How does a binder grip a site where exposed backbone and charged side chains lie among small nonpolar patches? That is the problem posed by this Roadblock/LAMTOR2 domain-containing protein from Acidobacteriota, since any polar group that gives up its water needs a new partner. Our binder is a nanobody. Its structures are computed rather than measured, as is every verdict on whether a change helps, harms or preserves binding.

Target sequence: MFKETLQAILERTDGSTGAMIMGTDGIAVEKLFTPEANDANLDVAAAEFTSLLRSARRTGEDIGLGGLKEMVVSTEGATVIMRLLSHEYFMVLAMRPEGNYGRGRFELRKAELQLSKEFVL

Starting nanobody: EVQLVESGGGLVQAGGSLRLFCAASGFTVSDAVMAWLRQAPGKRREWVALIWKSGSTRYAKSVKDRFTISRDNAKNTVSLQMNSLKPEDTAIYFCAKLNPSSYTNADSWGQGTQVTVSS

Here is the predicted structure of the unmutated complex.
Amino acid sequence: MFKETLQAILERTDGSTGAMIMGTDGIAVEKLFTPEANDANLDVAAAEFTSLLRSARRTGEDIGLGGLKEMVVSTEGATVIMRLLSHEYFMVLAMRPEGNYGRGRFELRKAELQLSKEFVL
Amino acid sequence: EVQLVESGGGLVQAGGSLRLFCAASGFTVSDAVMAWLRQAPGKRREWVALIWKSGSTRYAKSVKDRFTISRDNAKNTVSLQMNSLKPEDTAIYFCAKLNPSSYTNADSWGQGTQVTVSS
Repeated sequence: MFKETLQAILERTDGSTGAMIMGTDGIAVEKLFTPEANDANLDVAAAEFTSLLRSARRTGEDIGLGGLKEMVVSTEGATVIMRLLSHEYFMVLAMRPEGNYGRGRFELRKAELQLSKEFVL
Repeated sequence: EVQLVESGGGLVQAGGSLRLFCAASGFTVSDAVMAWLRQAPGKRREWVALIWKSGSTRYAKSVKDRFTISRDNAKNTVSLQMNSLKPEDTAIYFCAKLNPSSYTNADSWGQGTQVTVSS
């Protein structure tokens, strides 16, 4: 189920390099990478993304913007999209900088809606 | 047992074309994510093209628009059409069945077929 969801995101998103479902506790639920990915820093990347998401969620709540839905980190080497599934879980999609960012956002939202119908998250 | 046998390699002049074939046994090619990899002398093995179970394809930037991966489910084969060949494409080409848990790894690959592009 989770693996199949991540596979669909990667297949449909040109330029994607990896996708993960993460707990906000920093523990990966599921992960999948394409051949373009370098998975040598996987554990470090997971912790860094979780820390960024927690900080963004805290900031939004502190200044009255409400709950975090999505954040994007764009660098010269990668674009990373993170989307909350629930208070406890989020998805990560990594891609090359020239990857199809708009498609990536669409696929994550679609996956969120599919997963929320099938699981209480 | 899983076996992959590449064929169709050879010597070709720059600008030419070549078609590689991969005969698979021990599994159905449409049940796996299949790829072509290559290794030039003194260099690391690099991915070239892949074909998803659905039939969708993805290519390395260096070969996009010149190479086409395809699959014949009736013959249980994967092929790579290589057009507009360059000396930089000179390598041993391997057909691979990618690991369903991580597409950065292959479960199986063959012995490879040599492609040499002369200038």

Numbering runs sequentially along each chain. At the start, the binder's framework W47 rests on target P35 and E36. CDR2 reaches the target helix carrying Q7, L10 and E11 and the nearby loops, while CDR3 lies along target L32, F33 and T34. Each design is made from, and compared with, the best so far, called the parent sequence.

Q: What happens with S54E/T104S, one change in CDR2 and one in CDR3?

A: It gives a large predicted loss, with no reliable placement on the target. Binder S54 hydrogen-bonds to target E11, while T104 only grazes the stretch from target F33 to D39. A glutamate beside E11 may be repelled, though the two changes cannot be separated.

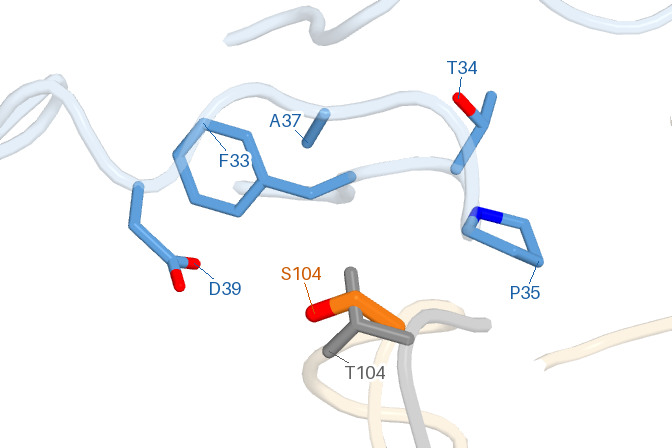
T104S is shown near target F33, T34, P35, A37 and D39, with the old side chain gray, the new one orange and target residues blue. Each close-up shows one of several predicted models, with close polar atoms joined by dashes; a bond that most other predictions lack is treated as absent in the text.

Q: How does L50M/W52R, within CDR2, fare?

A: It ranks far lower. In the parent sequence, L50 lies against target P35, and W52 covers Q7, L10 and E11. Two flexible side chains, one charged, may fit these surfaces poorly, and no dependable complex emerges.

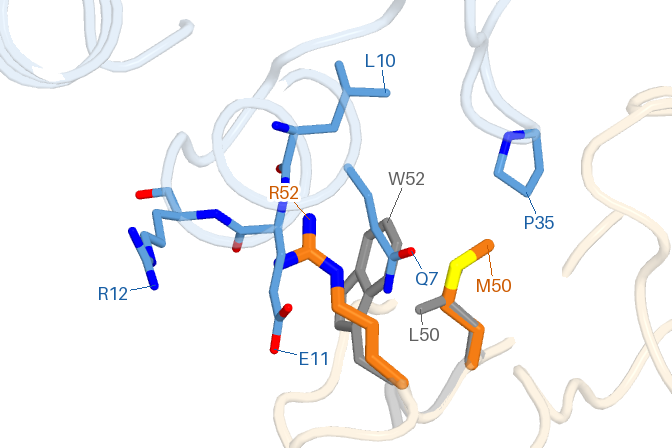
L50M/W52R is laid onto the parent pose beside target Q7, L10, E11, R12 and P35.

Q: What about S101G in CDR3?

A: Predicted binding is greatly reduced, and the pose is uncertain. S101 only brushes target K3, K31 and L32, so contacts hardly explain this. Glycine may make the loop too flexible.

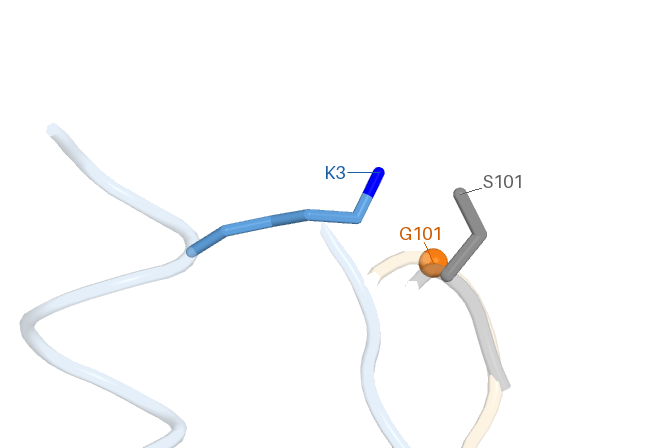
S101G is shown with target K3.

Q: And Y103W, also in CDR3?

A: This is a much poorer predicted binder. Y103 nestles against target Q7, L32, F33 and T34, and its backbone hydrogen-bonds to that of F33. With tryptophan no clear arrangement is found, perhaps because the larger ring cannot sit the same way.

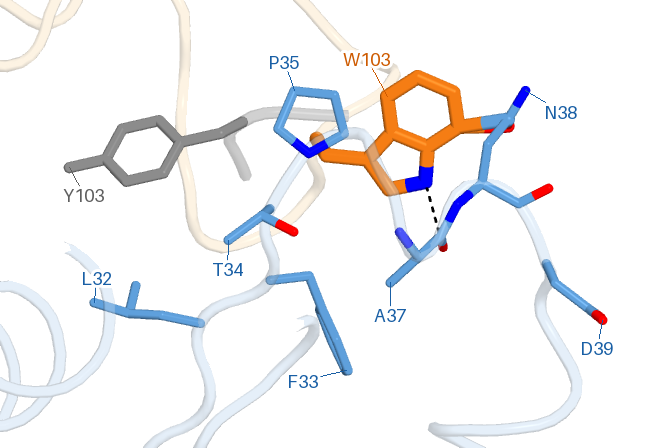
Y103W appears beside target L32 to P35 and A37 to D39.

Q: What does S101I do?

A: It is predicted to weaken binding sharply, leaving the binder's position unresolved. Serine's faint contacts again say little. Isoleucine is branched and nonpolar, so together with glycine it suggests that this spot near target K3 prefers a polar side chain.

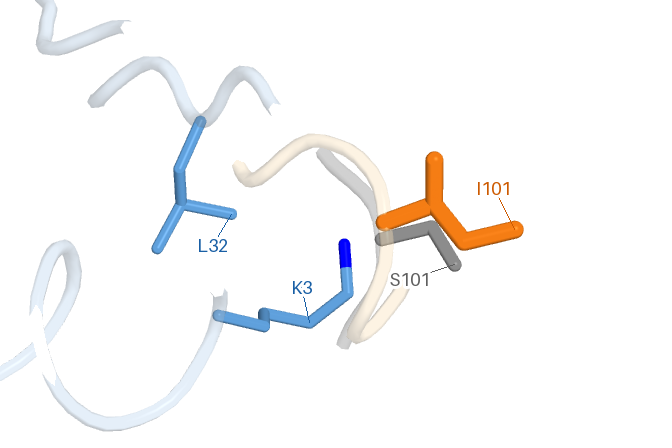
S101I is shown with target K3 and L32.

Q: Where does Y103G rank?

A: Far lower, without a trustworthy pose. Glycine could still hydrogen-bond to the backbone of target F33, but it lacks the ring whose packing probably holds that bond in place.

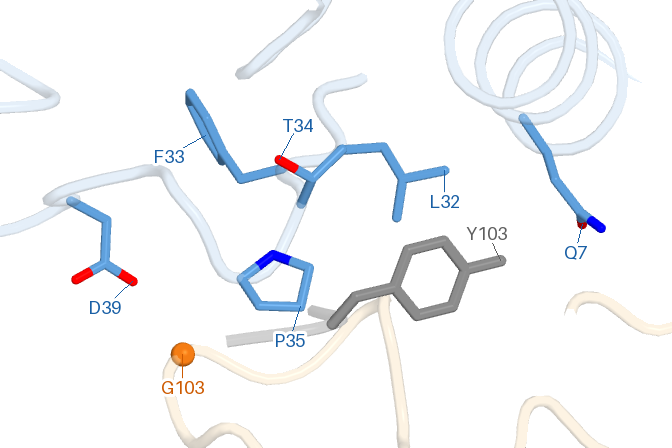
Y103G is overlaid on the parent pose near target Q7, L32 to P35 and D39.

Q: And Y103S?

A: It is a predicted loss, though a milder one than with glycine. The complex remains ill defined, and serine is presumably too short to cover target Q7 and L32 as tyrosine does. The contacts do not explain the smaller penalty.

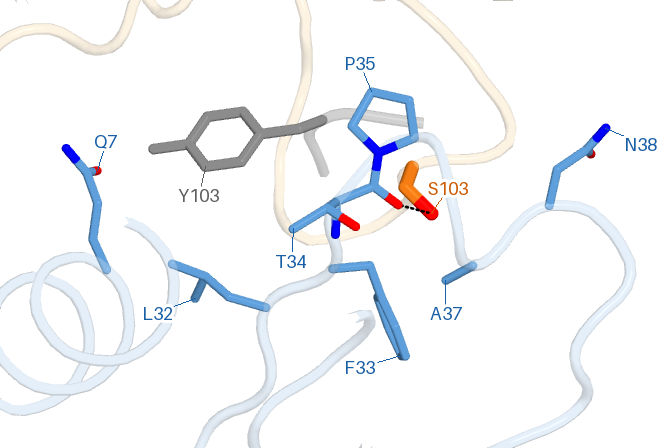
Y103S is drawn with target Q7, L32 to P35, A37 and N38.

Q: What follows from W52Y/R58K in CDR2?

A: Predicted binding is much reduced, with no settled pose. Besides W52's packing on the helix, a polar network is at stake: R58 hydrogen-bonds to the backbone of target L10, T13 and S16 and to the S16 side chain, and forms a salt bridge with E36. Lysine keeps the charge but probably cannot span these partners as arginine's broad guanidinium does. W52Y may also contribute.

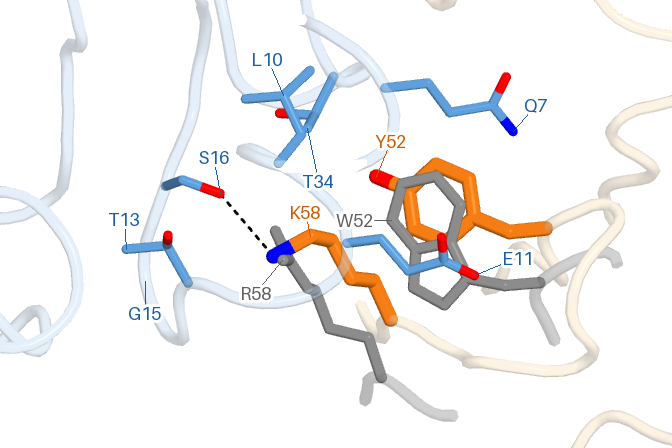
W52Y/R58K is shown among target Q7, L10, E11, T13, G15, S16 and T34.

Q: How does Y103F compare with the parent sequence?

A: It ranks far lower and cannot be placed with confidence. Only the hydroxyl is removed, and tyrosine's hydrogen bond to target F33 uses its backbone, so the contacts leave this unexplained. An aromatic ring alone appears insufficient.

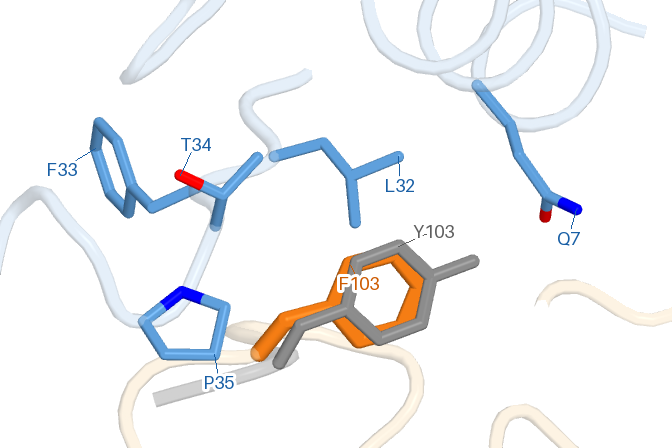
Y103F appears with target Q7 and L32 to P35.

Q: What of P100V/T104Y, both in CDR3?

A: The pair brings a large predicted loss and an uncertain complex. P100 only skims target K3 and L32, and T104 is similarly peripheral. Losing proline's rigidity or adding tyrosine's bulk could each disturb the loop.

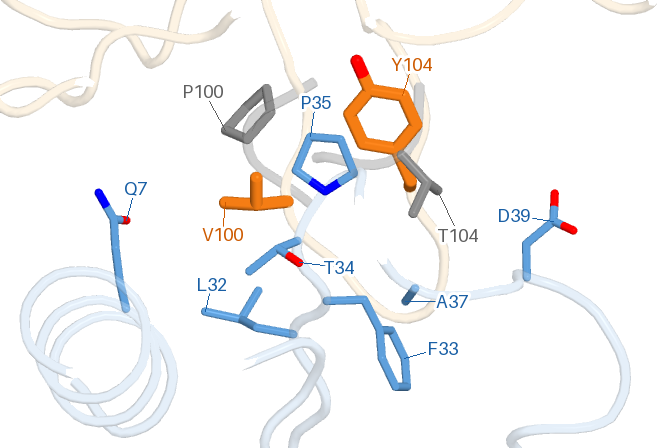
P100V/T104Y is drawn near target Q7, L32 to P35, A37 and D39.

Q: What happens with W52F/S101N?

A: Predicted binding is improved, and this becomes the parent sequence. F52 covers less than tryptophan, keeping only target E11. Where serine made glancing contact, N101 leans on target K3 and hydrogen-bonds to it through the binder backbone, and P100's backbone gains a bond to target Q7. CDR3 may be better seated, but neither change can be credited alone.

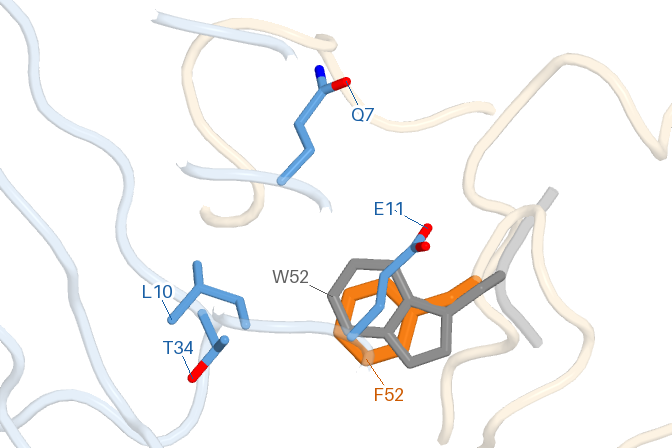
W52F is shown with target Q7, L10, E11 and T34.

Q: How does L50M/Y103F fare in this background?

A: It is a far poorer predicted binder. The packing of L50 on target P35 and of Y103 on L32, F33 and T34 gives way to an unresolved pose. Y103F was costly alone and could suffice here, so we learn little about methionine.

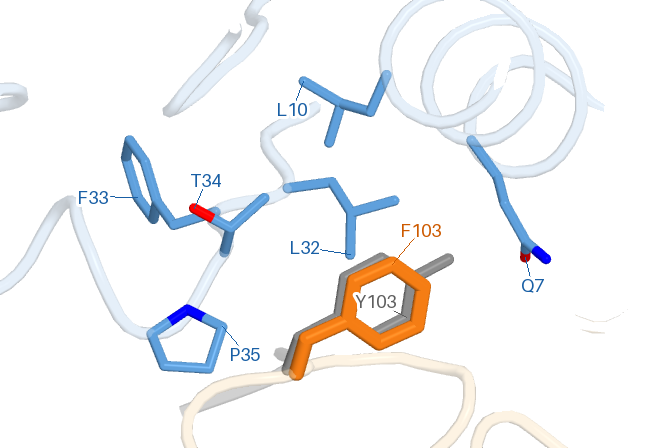
Y103F is drawn beside target Q7, L10 and L32 to P35.

Q: What does R58G do?

A: It is predicted to weaken binding greatly, and no reliable complex remains. Glycine has nothing to replace arginine's hydrogen bonds to target L10, T13 and S16, or its packing and salt bridge with E36. This single change supports reading R58 as an anchor.

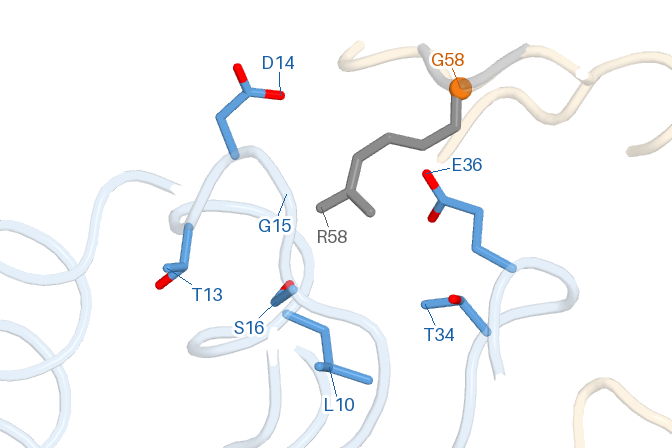
R58G is laid onto the parent pose among target L10, T13 to S16, T34 and E36.

Q: And S54G?

A: It ranks higher and is carried forward. In the parent sequence S54 now scarcely reaches target E11, whereas the backbones of both G54 and G55 hydrogen-bond to it in the new design. Glycine's freedom probably lets the turn point its amide groups at the carboxylate.

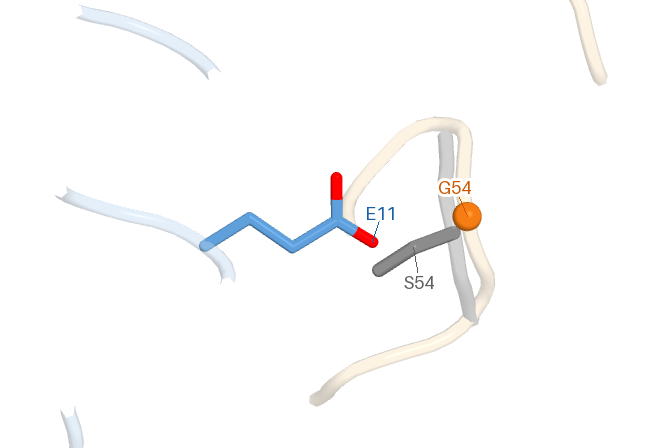
S54G is shown with target E11.

Q: What about S56H/S102D, in CDR2 and CDR3?

A: It gives a predicted gain, and both changes join the parent sequence. S56 simply rests against target E11, while H56 adds hydrogen bonds from backbone and side chain. D102, like serine, only grazes target L32 and F33, and packing on F33 passes from binder Y103 to T104. Fuller bonding of E11 is a plausible cause, though H56 is not tested alone.

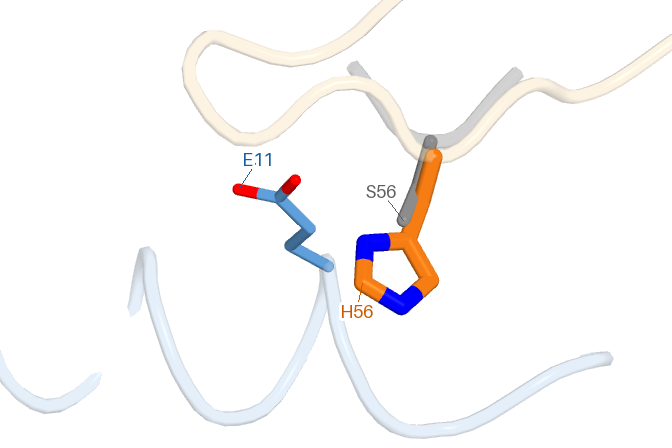
S56H is shown with target E11.

Q: Where does G55E/D102P rank?

A: Far lower, with no clear pose. G55's backbone bonds to target E11, and glutamate there could strain the turn and repel its partner. D102 has little contact to lose, but proline could reshape CDR3, so either change may be responsible.

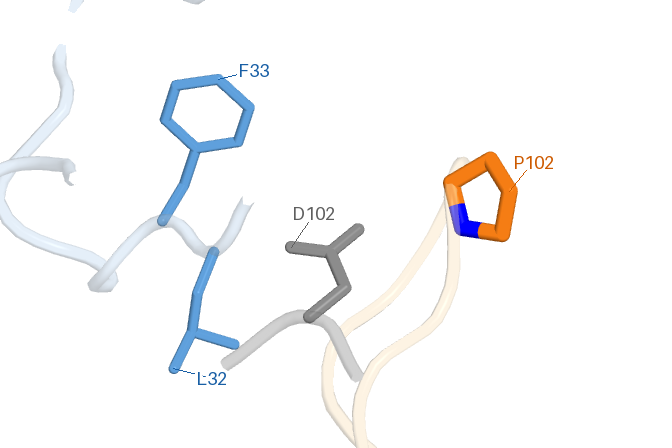
D102P is overlaid on the parent pose beside target L32 and F33.

Q: What follows from F52R/T104N?

A: Predicted binding is sharply reduced, and the placement is doubtful. The parent sequence sets F52 against target E11 and T104 against F33. Arginine might seem a natural partner for glutamate, yet both designs carrying it at 52 lose. A ring may suit better, although each has a second change.

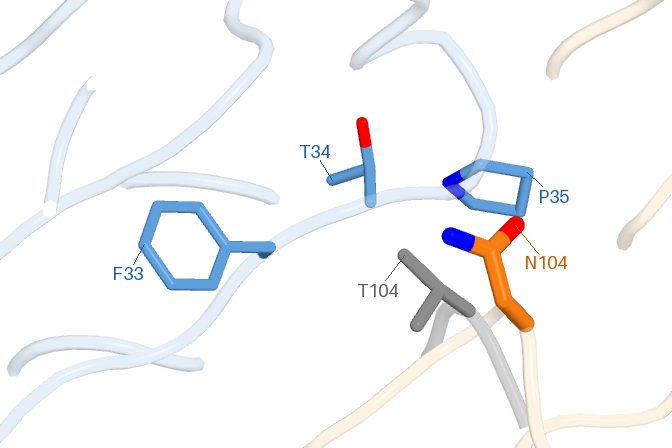
T104N is laid onto the parent pose near target F33, T34 and P35.

Q: What does T104Y do by itself?

A: It is a predicted loss. Tyrosine extends threonine's packing on target F33 to P35 and A37, but the backbone hydrogen bond between binder Y103 and F33 disappears. The added surface apparently does not repay that cost.

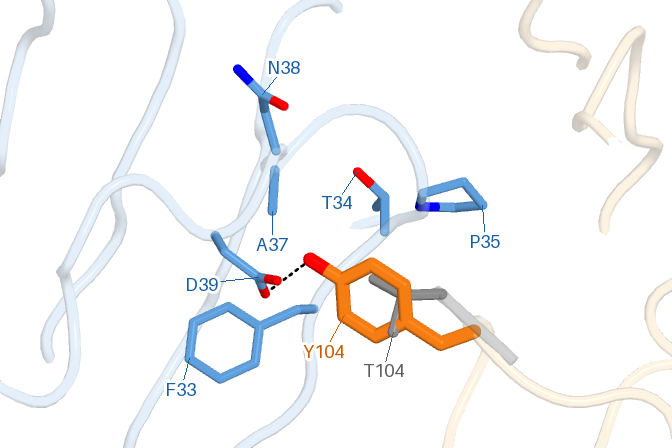
T104Y appears with target F33 to P35 and A37 to D39.

Q: How does F52M/G55Q fare?

A: It ranks far lower. M52 still lies against target E11, but Q55 has no lasting contact where glycine made a backbone bond. Binder H56 also trades its earlier hydrogen bonds to E11 for one to that residue's backbone. The disrupted network probably explains the loss, whichever change causes it.

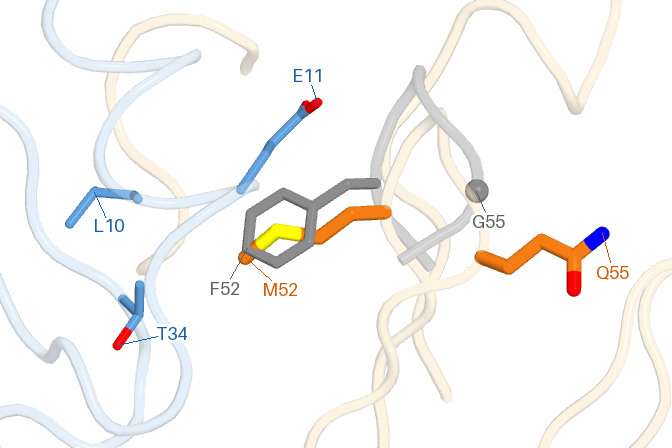
F52M/G55Q is shown with target L10, E11 and T34.

The best design overall carries W52F/S54G/S56H/S101N/S102D and is a far better predicted binder than the start.

Final sequence: EVQLVESGGGLVQAGGSLRLFCAASGFTVSDAVMAWLRQAPGKRREWVALIFKGGHTRYAKSVKDRFTISRDNAKNTVSLQMNSLKPEDTAIYFCAKLNPNDYTNADSWGQGTQVTVSS

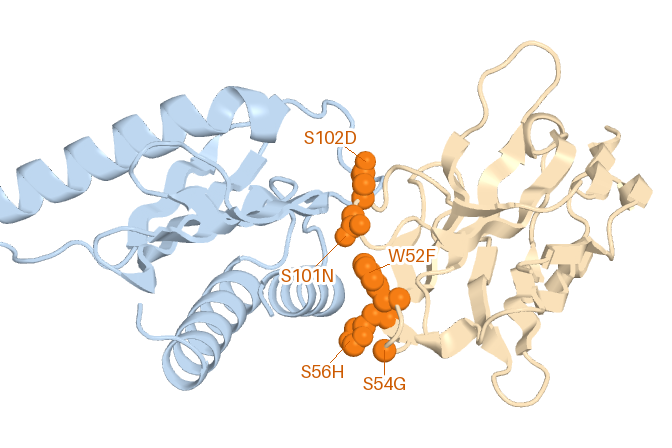
The final complex has the target in pale blue and the binder in pale orange, with side chains that differ from the start as orange spheres.

So what does this target want? The predictions favor arginine at binder position 58, joining the backbone of target L10, T13 and S16 to E36. They favor surrounding target E11 with a phenylalanine at 52, a glycine turn at 54 and 55, and a hydrogen-bonding histidine at 56. Binder W47 and L50 supply nonpolar cover for target P35, though neither is tested alone.

In CDR3, the predictions favor tyrosine specifically at 103, with its backbone paired to target F33, and a compact threonine at 104. Binder P100 bonds through its backbone to target Q7, and a polar residue such as asparagine at 101 sits against K3. They disfavor removing the arginine, replacing the tyrosine, glycine or isoleucine at 101, and a bulky ring at 104. Less certainly, since the evidence comes from paired changes, they also disfavor arginine at 52 and acidic or long side chains in the turn facing target E11.